Substitutions in a nanobody against a Streptomyces bacteriocin

The target, a lactococcin 972 family bacteriocin from Streptomyces: MKNGLKAAAAAGAIVMAVATPALAKSVDVSGGRWSYDVGANYAYSNFYHSVNYHSSSVHGKSWAYSGCTANKKWSKASVEKSSIHVNSAHYDAAC

The starting binder, a nanobody: EVQLVESGGGVVQPGGSLRLSCAASGFTSRIIAMYWYRQAAGIERELIASISSGGSAKYVDSVKGRFTISRDNSENTMYLQMNSLRAEDTGLYYCAAKEIIYYSDDSGTVKFYWGQGTLVTVSS

Computed backbone of the complex, before any changes:
Amino acid sequence: MKNGLKAAAAAGAIVMAVATPALAKSVDVSGGRWSYDVGANYAYSNFYHSVNYHSSSVHGKSWAYSGCTANKKWSKASVEKSSIHVNSAHYDAAC
Amino acid sequence: EVQLVESGGGVVQPGGSLRLSCAASGFTSRIIAMYWYRQAAGIERELIASISSGGSAKYVDSVKGRFTISRDNSENTMYLQMNSLRAEDTGLYYCAAKEIIYYSDDSGTVKFYWGQGTLVTVSS
């Protein structure tokens, strides 16, 4: 069973300053590319998939959710990090 | 329950040495990196050293050559050897860890955990 953190996304879109892809740490996973950081001043989760509708979310001081994003576009979510509780970033290659 | 527990802090004279430890427990998946942060009074926590699961270490300039981060064979205990300590190294030292989880439904999560801190005081 998946951790509920990922399923808790529901808030309206919060568009904040996001790191440029050229400076972001990224990995190829689940047929897409996931760029995330949970240790900076802003926590973020960005996900790209060329085939699937997909999404990303991040939990810092609050939750942010990209929404379900069409293929060949980036899902983006970012928030201020928390120094009090666990920060987390999530992607889903099928929304 | 996930826990990071720091130990080894204390009072030391300038030029002295301390070795900090961070014991990690309760993780059910892969810890991909562990970190030492420090926080002086009135200042934001700053990253000072990191180590990957493969043992690759990185340091900020202010501690290079004086501090050494390492992990044991289990990779669940991390150390910070601090040599040539200075008054400016005084602060609360926090362990942190990054855990990554991939699920069978083509989704994934990364989580960043904090320890509670151990105090280091460098004073004459």
């Amino acid at each position: 069973m998946k951790n509920g953190l990922k399923a808790a996304a529901a808030a309206g879109a919060i568009v904040m300053a996001v790191a440029t892809p050229a400076l972001a740490k990224s990995v190829d996973v689940s047929g897409g590319r996931w760029s995330y950081d949970v240790g900076a001043n802003y926590a973020y989760s960005n996900f790209y998939h060329s085939v699937n509708y997909h999404s990303s979310s991040v939990h810092g001081k609050s939750w942010a959710y990209s929404g379900c994003t069409a293929n060949k576009k980036w899902s983006k979510a970012s928030v201020e990090k928390s120094s009090i509780h666990v920060n987390s970033a999530h992607y889903d290659a099928a929304c | 329950e996930v826990q990071l527990v720091e130990s080894g802090g204390g009072v030391v004279q300038p030029g002295g040495s301390l070795r900090l430890s961070c014991a990690a427990s309760g993780f059910t998946s892969r810890i991909i990196a562990m970190y030492w942060y420090r926080q002086a009074a009135g200042i934001e926590r700053e990253l000072i050293a990191s180590i990957s699961s493969g043992g690759s270490a990185k340091y900020v300039d202010s501690v290079k050559g004086r501090f050494t981060i390492s992990r044991d064979n289990s990779e669940n205990t991390m150390y910070l050897q601090m040599n040539s300590l200075r008054a400016e190294d005084t602060g609360l030292y926090y362990c942190a860890a990054k855990e990554i989880i991939y699920y069978s439904d083509d989704s994934g999560t990364v989580k960043f955990y904090w320890g509670q801190g151990t105090l280091v005081t460098v004073s004459s």

The site comprises target strands around W34–V38 and N87–D92, together with nearby loops. The binder's third complementarity-determining region, CDR3, lies along the second stretch, making backbone hydrogen bonds to target N87, A89, Y91 and A93. Numbering is sequential along each chain and follows no antibody scheme.

All structures and outcomes here come from computation, not experiment. Each mutant is compared with its parent, the best design up to that point.

1. A57→T + F112→Y alters a CDR2 residue with no steady target contact and a CDR3 ring resting on target V38, G39 and N87. The mutant is predicted to bind about as tightly as the parent, which is retained. T57 makes no steady contact either, while Y112 keeps target V38 and N87, including the backbone bond. The added hydroxyl appears to be tolerated without benefit.

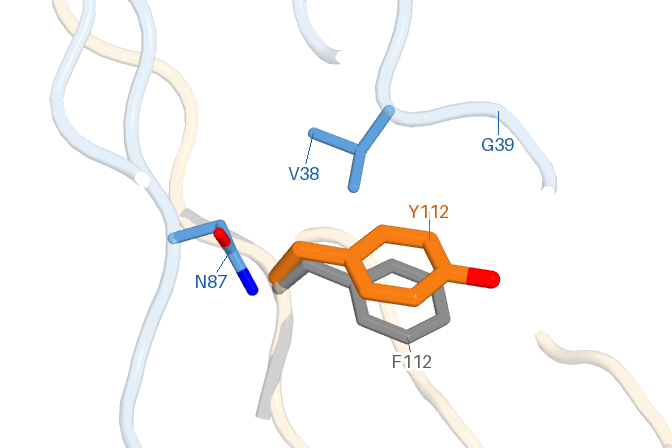
F112→Y beside target V38, G39 and N87, with the old side chain gray, the new one orange and the target blue. Dashes in these pictures mark polar contacts in a single prediction; a bond that most other predictions lack is treated as absent in the text.

2. Y102→E + Y103→D replaces two CDR3 rings with acids. Y102 lies against target V29, W34 and Y91, and Y103 against target K2. The computed result is a regression from the parent. Neither acid finds a steady partner, the binder shifts, and its I100 leaves target W34. A carboxylate is probably a poor replacement for a ring on this largely nonpolar patch, although the two substitutions cannot be separated.

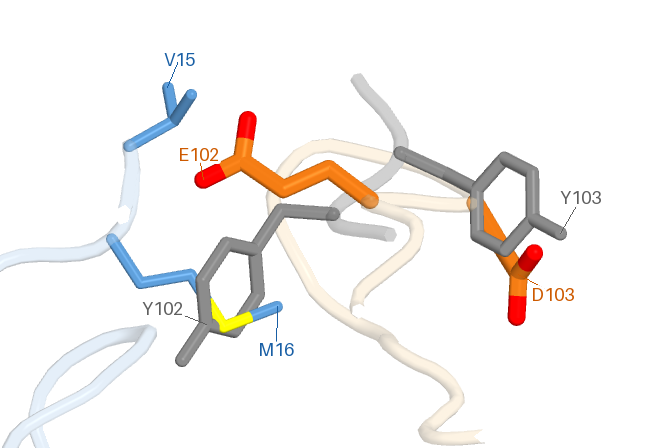
Y102→E + Y103→D with target V15 and M16, the parent overlaid on the mutant's pose.

3. D105→E + T109→W lengthens the CDR3 acid paired with target K2 and enlarges a threonine that touches and hydrogen-bonds to target H90. Affinity is estimated to be lower than the parent's. In a shifted pose, W109 meets target S88 and H90, and E105 makes a backbone hydrogen bond to target S30. These contacts apparently fail to repay the lost salt bridge, the H90 hydrogen bond and the packing given up elsewhere.

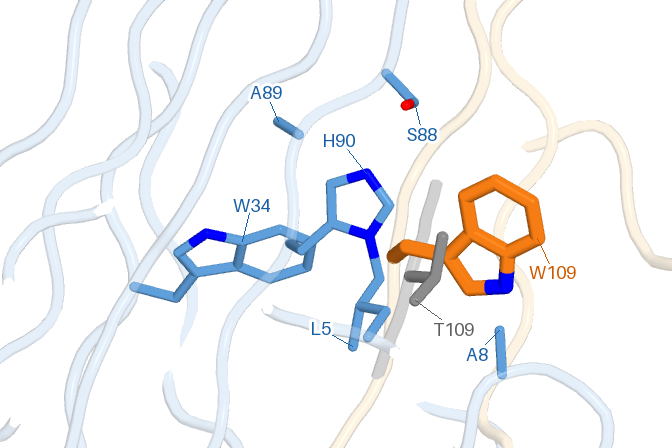
T109→W near target S88, A89 and H90.

4. D105→T + F112→Y removes the charge facing target K2 and adds a hydroxyl to the ring on target V38. The pair is expected to leave the binder holding less tightly. No reliable pose emerges. Since Y112 seems tolerated in mutant 1, suspicion falls on T105, which cannot form this parent's salt bridge.

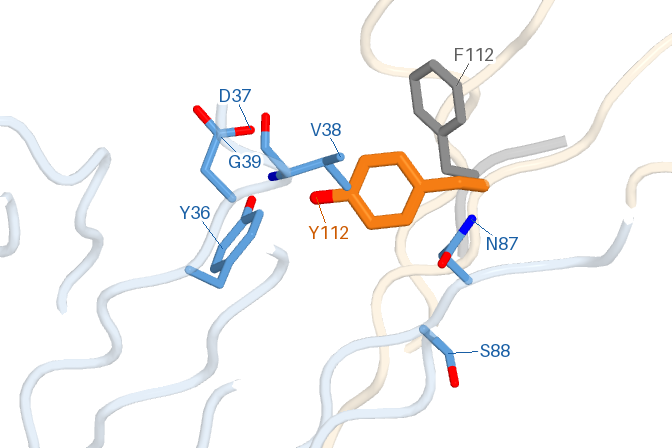
F112→Y among target V38, G39 and N87.

5. Y103→W + V110→W enlarges the ring on target K2 and the CDR3 valine nestled among target W34, Y36, V38 and A89. The prediction is a large step back from the parent. The binder cannot be placed with confidence. An indole at 110 may be too bulky to let the backbone pair with target A89, though W103 could also contribute.

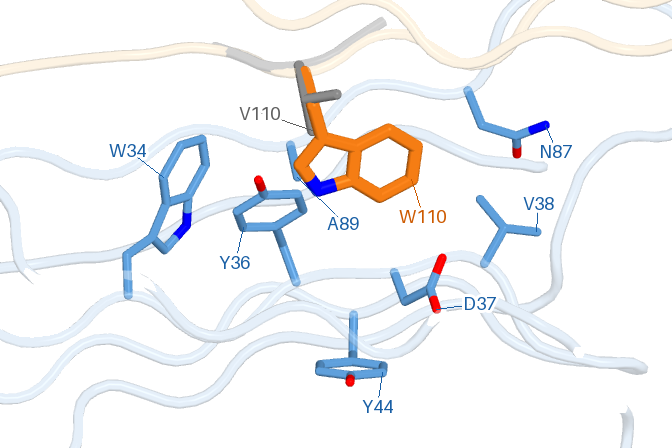
V110→W among target W34, Y36, V38 and A89.

6. S107→W + G108→M adds bulk in the middle of CDR3. S107 hydrogen-bonds to target K2 and touches D92, while G108 pairs with the backbone of target Y91. Estimated affinity falls below the parent's. The modelled arrangement is uncertain, but glycine may permit a close approach, or a backbone shape, that larger residues hinder.

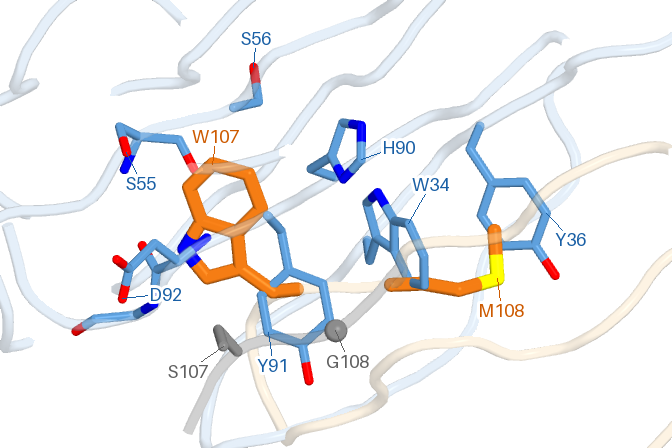
S107→W + G108→M overlaid on the parent's pose, near target W34, Y91 and D92.

7. D106→E + G108→Y extends a CDR3 aspartate that touches target S30 and pairs with the A93 backbone, and puts a ring opposite target Y91. Binding is predicted to be much weaker. There is no dependable pose to inspect. Crowding at 108 is again plausible, although the longer acid may share responsibility.

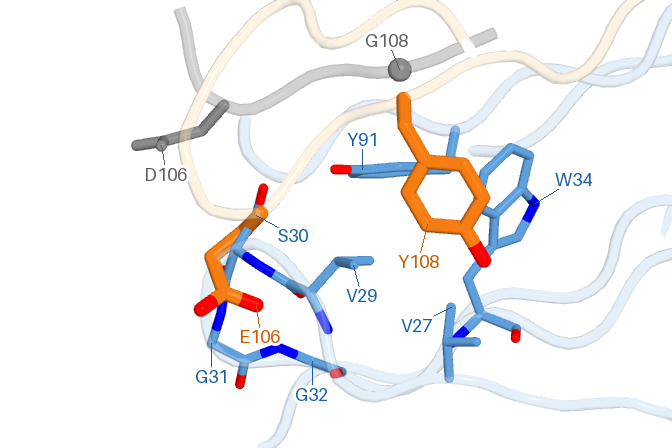
D106→E + G108→Y overlaid on the parent's pose, near target S30, W34 and Y91.

8. S107→G + K111→D removes the side chain touching target K2 and D92 and reverses the charge of a CDR3 lysine lying on target V86. The calculation shows a large regression. With the pose unresolved, contacts cannot explain it. A more flexible loop, the missing hydroxyl or the new negative charge could each matter.

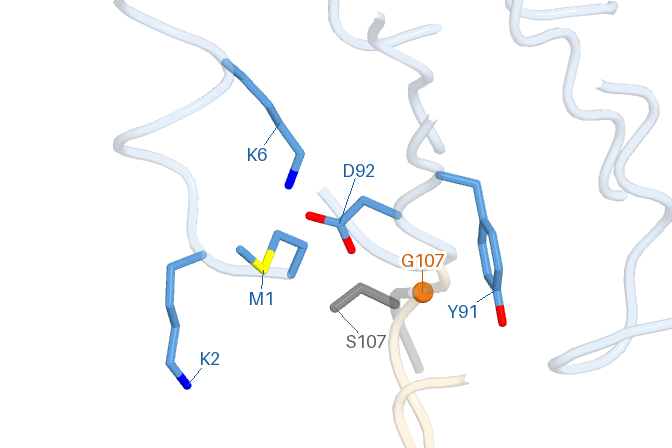
S107→G near target K2, Y91 and D92.

9. Y103→L + S107→P changes two neighbours of target K2, a ring that leans on it and a serine that hydrogen-bonds to it. Affinity is estimated to be far below the parent's. No trustworthy placement results. Proline lacks the hydroxyl and restricts the backbone, so it may distort the segment that pairs with the target; the cost of losing the ring is unknown.

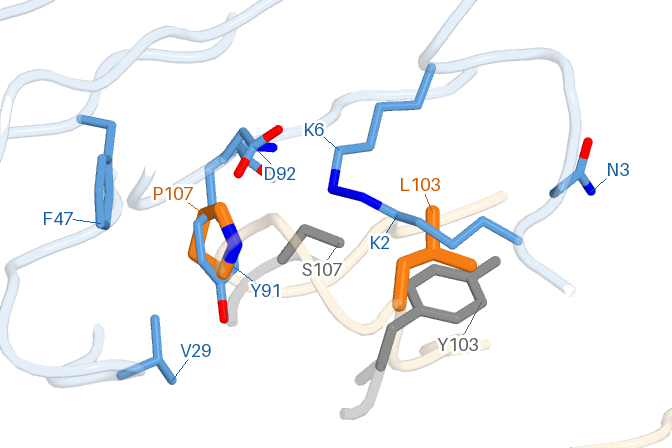
Y103→L + S107→P overlaid on the parent's pose, near target K2, Y91 and D92.

10. T109→S + V110→S trims the side chains resting on target H90 and on the patch around target Y36 and V38. The mutant is expected to bind much less tightly. Its pose is indeterminate. Both original residues branch at the β-carbon, which favors an extended strand, so the serines plausibly sacrifice backbone preference as well as nonpolar packing.

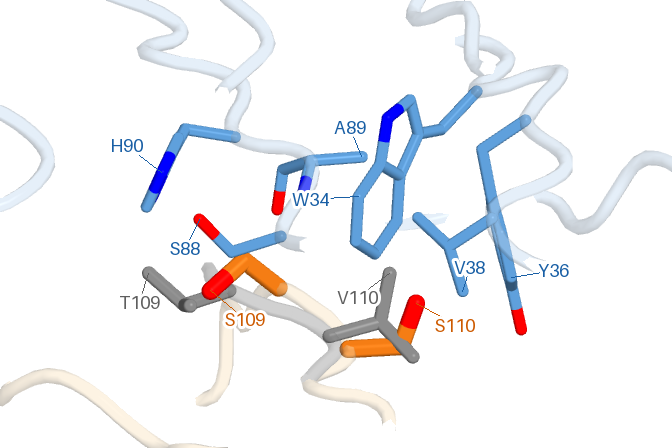
T109→S + V110→S overlaid on the parent's pose, near target Y36, V38 and H90.

11. S107→Y + V110→Y puts aromatic rings in place of the serine beside target K2 and D92 and the valine on target W34, Y36, V38 and A89. The computed outcome is a steep decline, so the starting design remains the parent. The complex has no convincing geometry. As in mutant 5, a large ring at 110 may not fit, but neither mutant tests that alone.

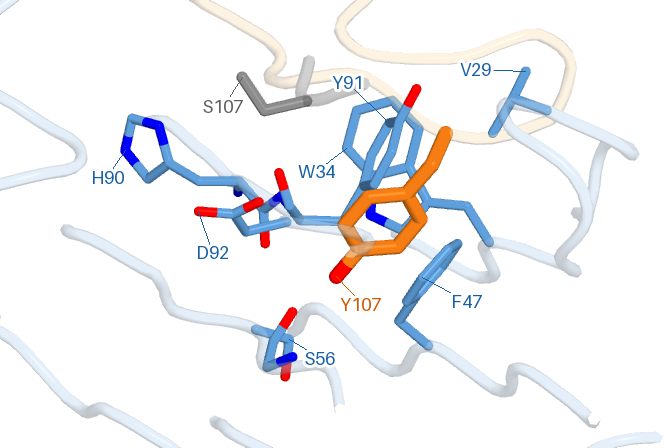
S107→Y overlaid on the parent's pose, near target H90, Y91 and D92.

12. D106→T + T109→V neutralizes the residue beside target S30 and A93, and exchanges a hydroxyl for a methyl on the residue hydrogen-bonded to target H90. Estimated affinity is higher, and this mutant becomes the parent. T106 keeps its backbone bond and now rests on target A93 and A94. V109 still lies against target H90, without the hydrogen bond. Binder D105 gains a backbone hydrogen bond to target S30, while binder I100 and V110 lose some packing. Both new residues favor strands and may steady the pairing, though neither can be credited separately.

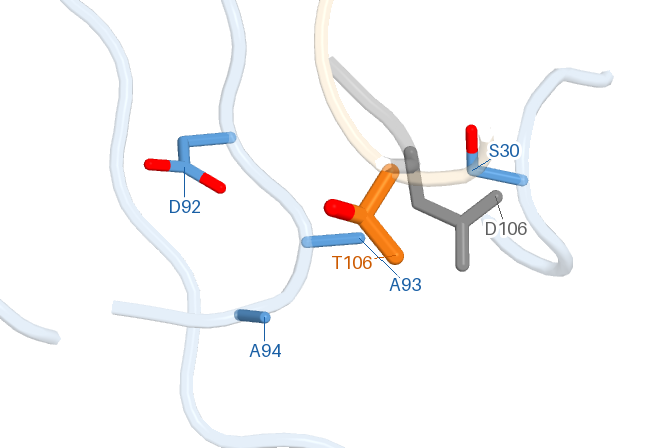
D106→T near target S30, A93 and A94.

13. I32→W + G108→M enlarges a CDR1 residue that only grazes target Y36, along with the glycine paired with target Y91. The binder is predicted to hold the target far more weakly. No pose is well supported. M108 is shared with mutant 6, which points toward the loss of glycine without clearing W32.

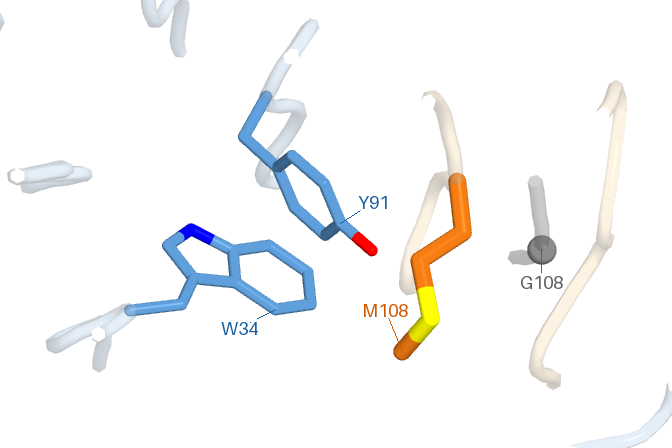
G108→M beside target W34 and Y91.

14. G108→L + K111→H places a branched side chain opposite target Y91 and replaces the lysine on target V86. The modelled result is a large regression from the parent. The new contacts cannot be assigned reliably. Leucine, like methionine and tyrosine, may find too little room near target W34 and Y91, while the histidine's effect remains unresolved.

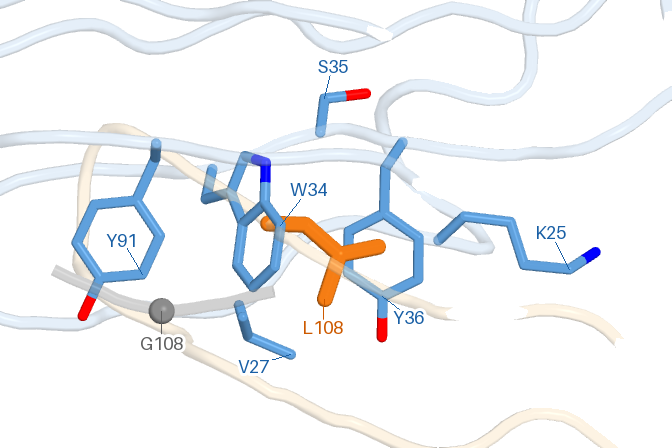
G108→L overlaid on the parent's pose, near target W34, Y36 and Y91.

15. D105→S + F112→V changes the acid that now has a backbone hydrogen bond to target S30, and shrinks the side chain now touching target Y36, D37, V38 and N87. Affinity is estimated to be close to the parent's, and neither substitution is carried forward. Both positions keep their backbone bonds, and V112 still touches target V38. Binder K98 loses a salt bridge to target D37, and binder R45 approaches the like-charged target K81. These apparent costs do not explain the even result; perhaps backbone pairing matters more here than either side chain.

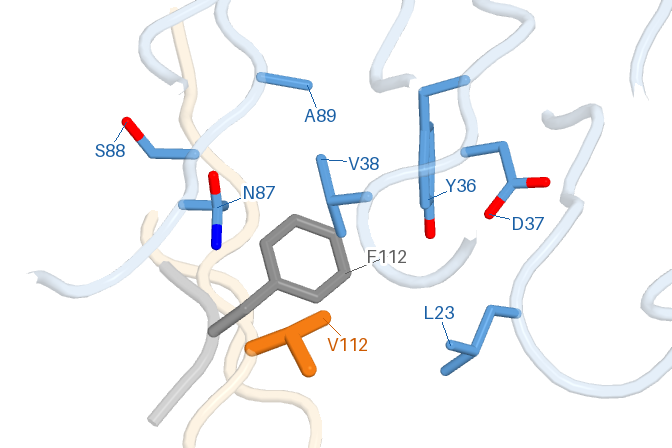
F112→V among target Y36, D37, V38 and N87.

16. T106→S + V110→L removes a methyl beside target A93 and A94 and lengthens the side chain now resting on target W34 and Y36. The pair is predicted to bind much more tightly, and the mutant becomes the parent. S106 keeps only its backbone bond to target A93. L110 reaches target Y36, D37 and V38 while staying paired with A89. Elsewhere, binder framework residues Y37 and R45 gain hydrogen bonds to target K81 and the S83 backbone, respectively, and binder K98 gains one to the target V38 backbone. Leucine probably fills the patch better than valine without the bulk of a ring, although S106 may contribute too.

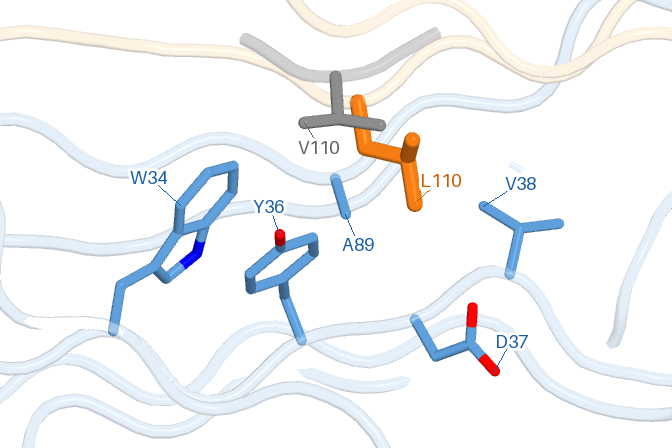
V110→L among target W34, Y36, D37, V38 and A89.

17. S104→W + G108→L enlarges a CDR3 serine that just brushes target K2, together with the glycine opposite target Y91. Estimated affinity is far lower, and the parent is retained. The binder has no clearly defined position. W104 is not tested alone, but the result agrees with every other replacement of G108 and suggests little room for a large side chain there.

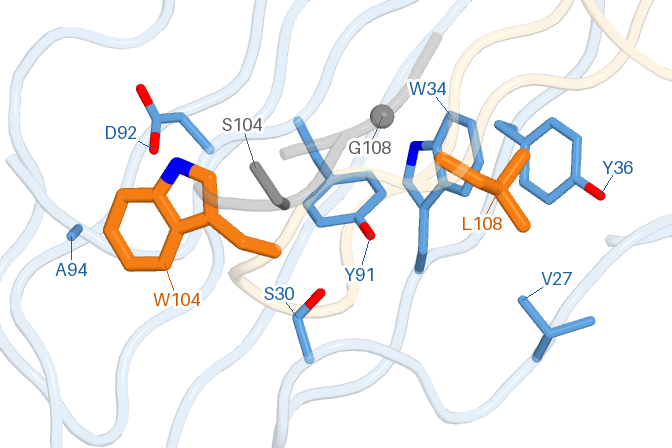
S104→W + G108→L overlaid on the parent's pose, near target S30, W34 and Y91.

The best design is mutant 16, which differs from the start by D106→S + T109→V + V110→L and is predicted to bind far more tightly.

Its sequence: EVQLVESGGGVVQPGGSLRLSCAASGFTSRIIAMYWYRQAAGIERELIASISSGGSAKYVDSVKGRFTISRDNSENTMYLQMNSLRAEDTGLYYCAAKEIIYYSDSSGVLKFYWGQGTLVTVSS

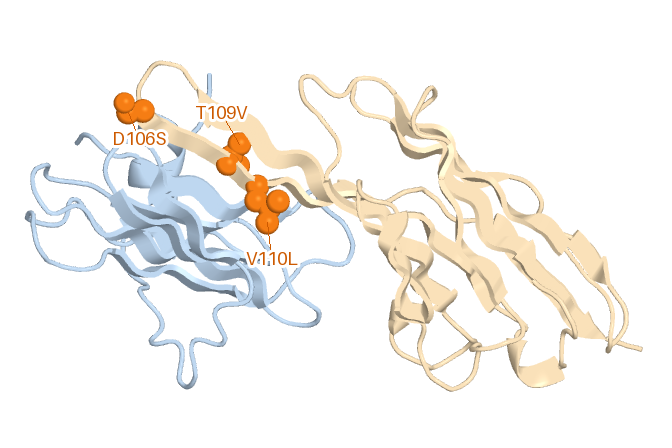
The whole final complex, with the target pale blue, the binder pale orange and the side chains that differ from the start as orange spheres.

Against this target, the predictions favor a CDR3 that behaves like an added strand, with binder positions 106, 108, 110 and 112 bonded to the backbones of target A93, Y91, A89 and N87, respectively. The preferred residues are a small neutral one at 106, glycine at 108, valine at 109 against target H90, and leucine at 110 against target Y36, D37 and V38. Position 112 seems more permissive, accepting phenylalanine, tyrosine or valine on target V38.

Around this core, the best model keeps the binder's aromatic Y102 on target V29, W34 and Y91, and its small S107 beside target D92. Binder D105 and K98 form salt bridges with target K2 and D37, although mutant 15 suggests that these are not always essential. Framework residues Y37, R45 and W114 engage the target's K81–S83 loop.

The predictions disfavor bulk at 108, aromatic rings or serine at 110, acids at 102 and 103, and the tested replacements of S107 and K111. Because every mutant carries two substitutions, these preferences are inferences, firmest where a pattern recurs with different partners, as it does at G108.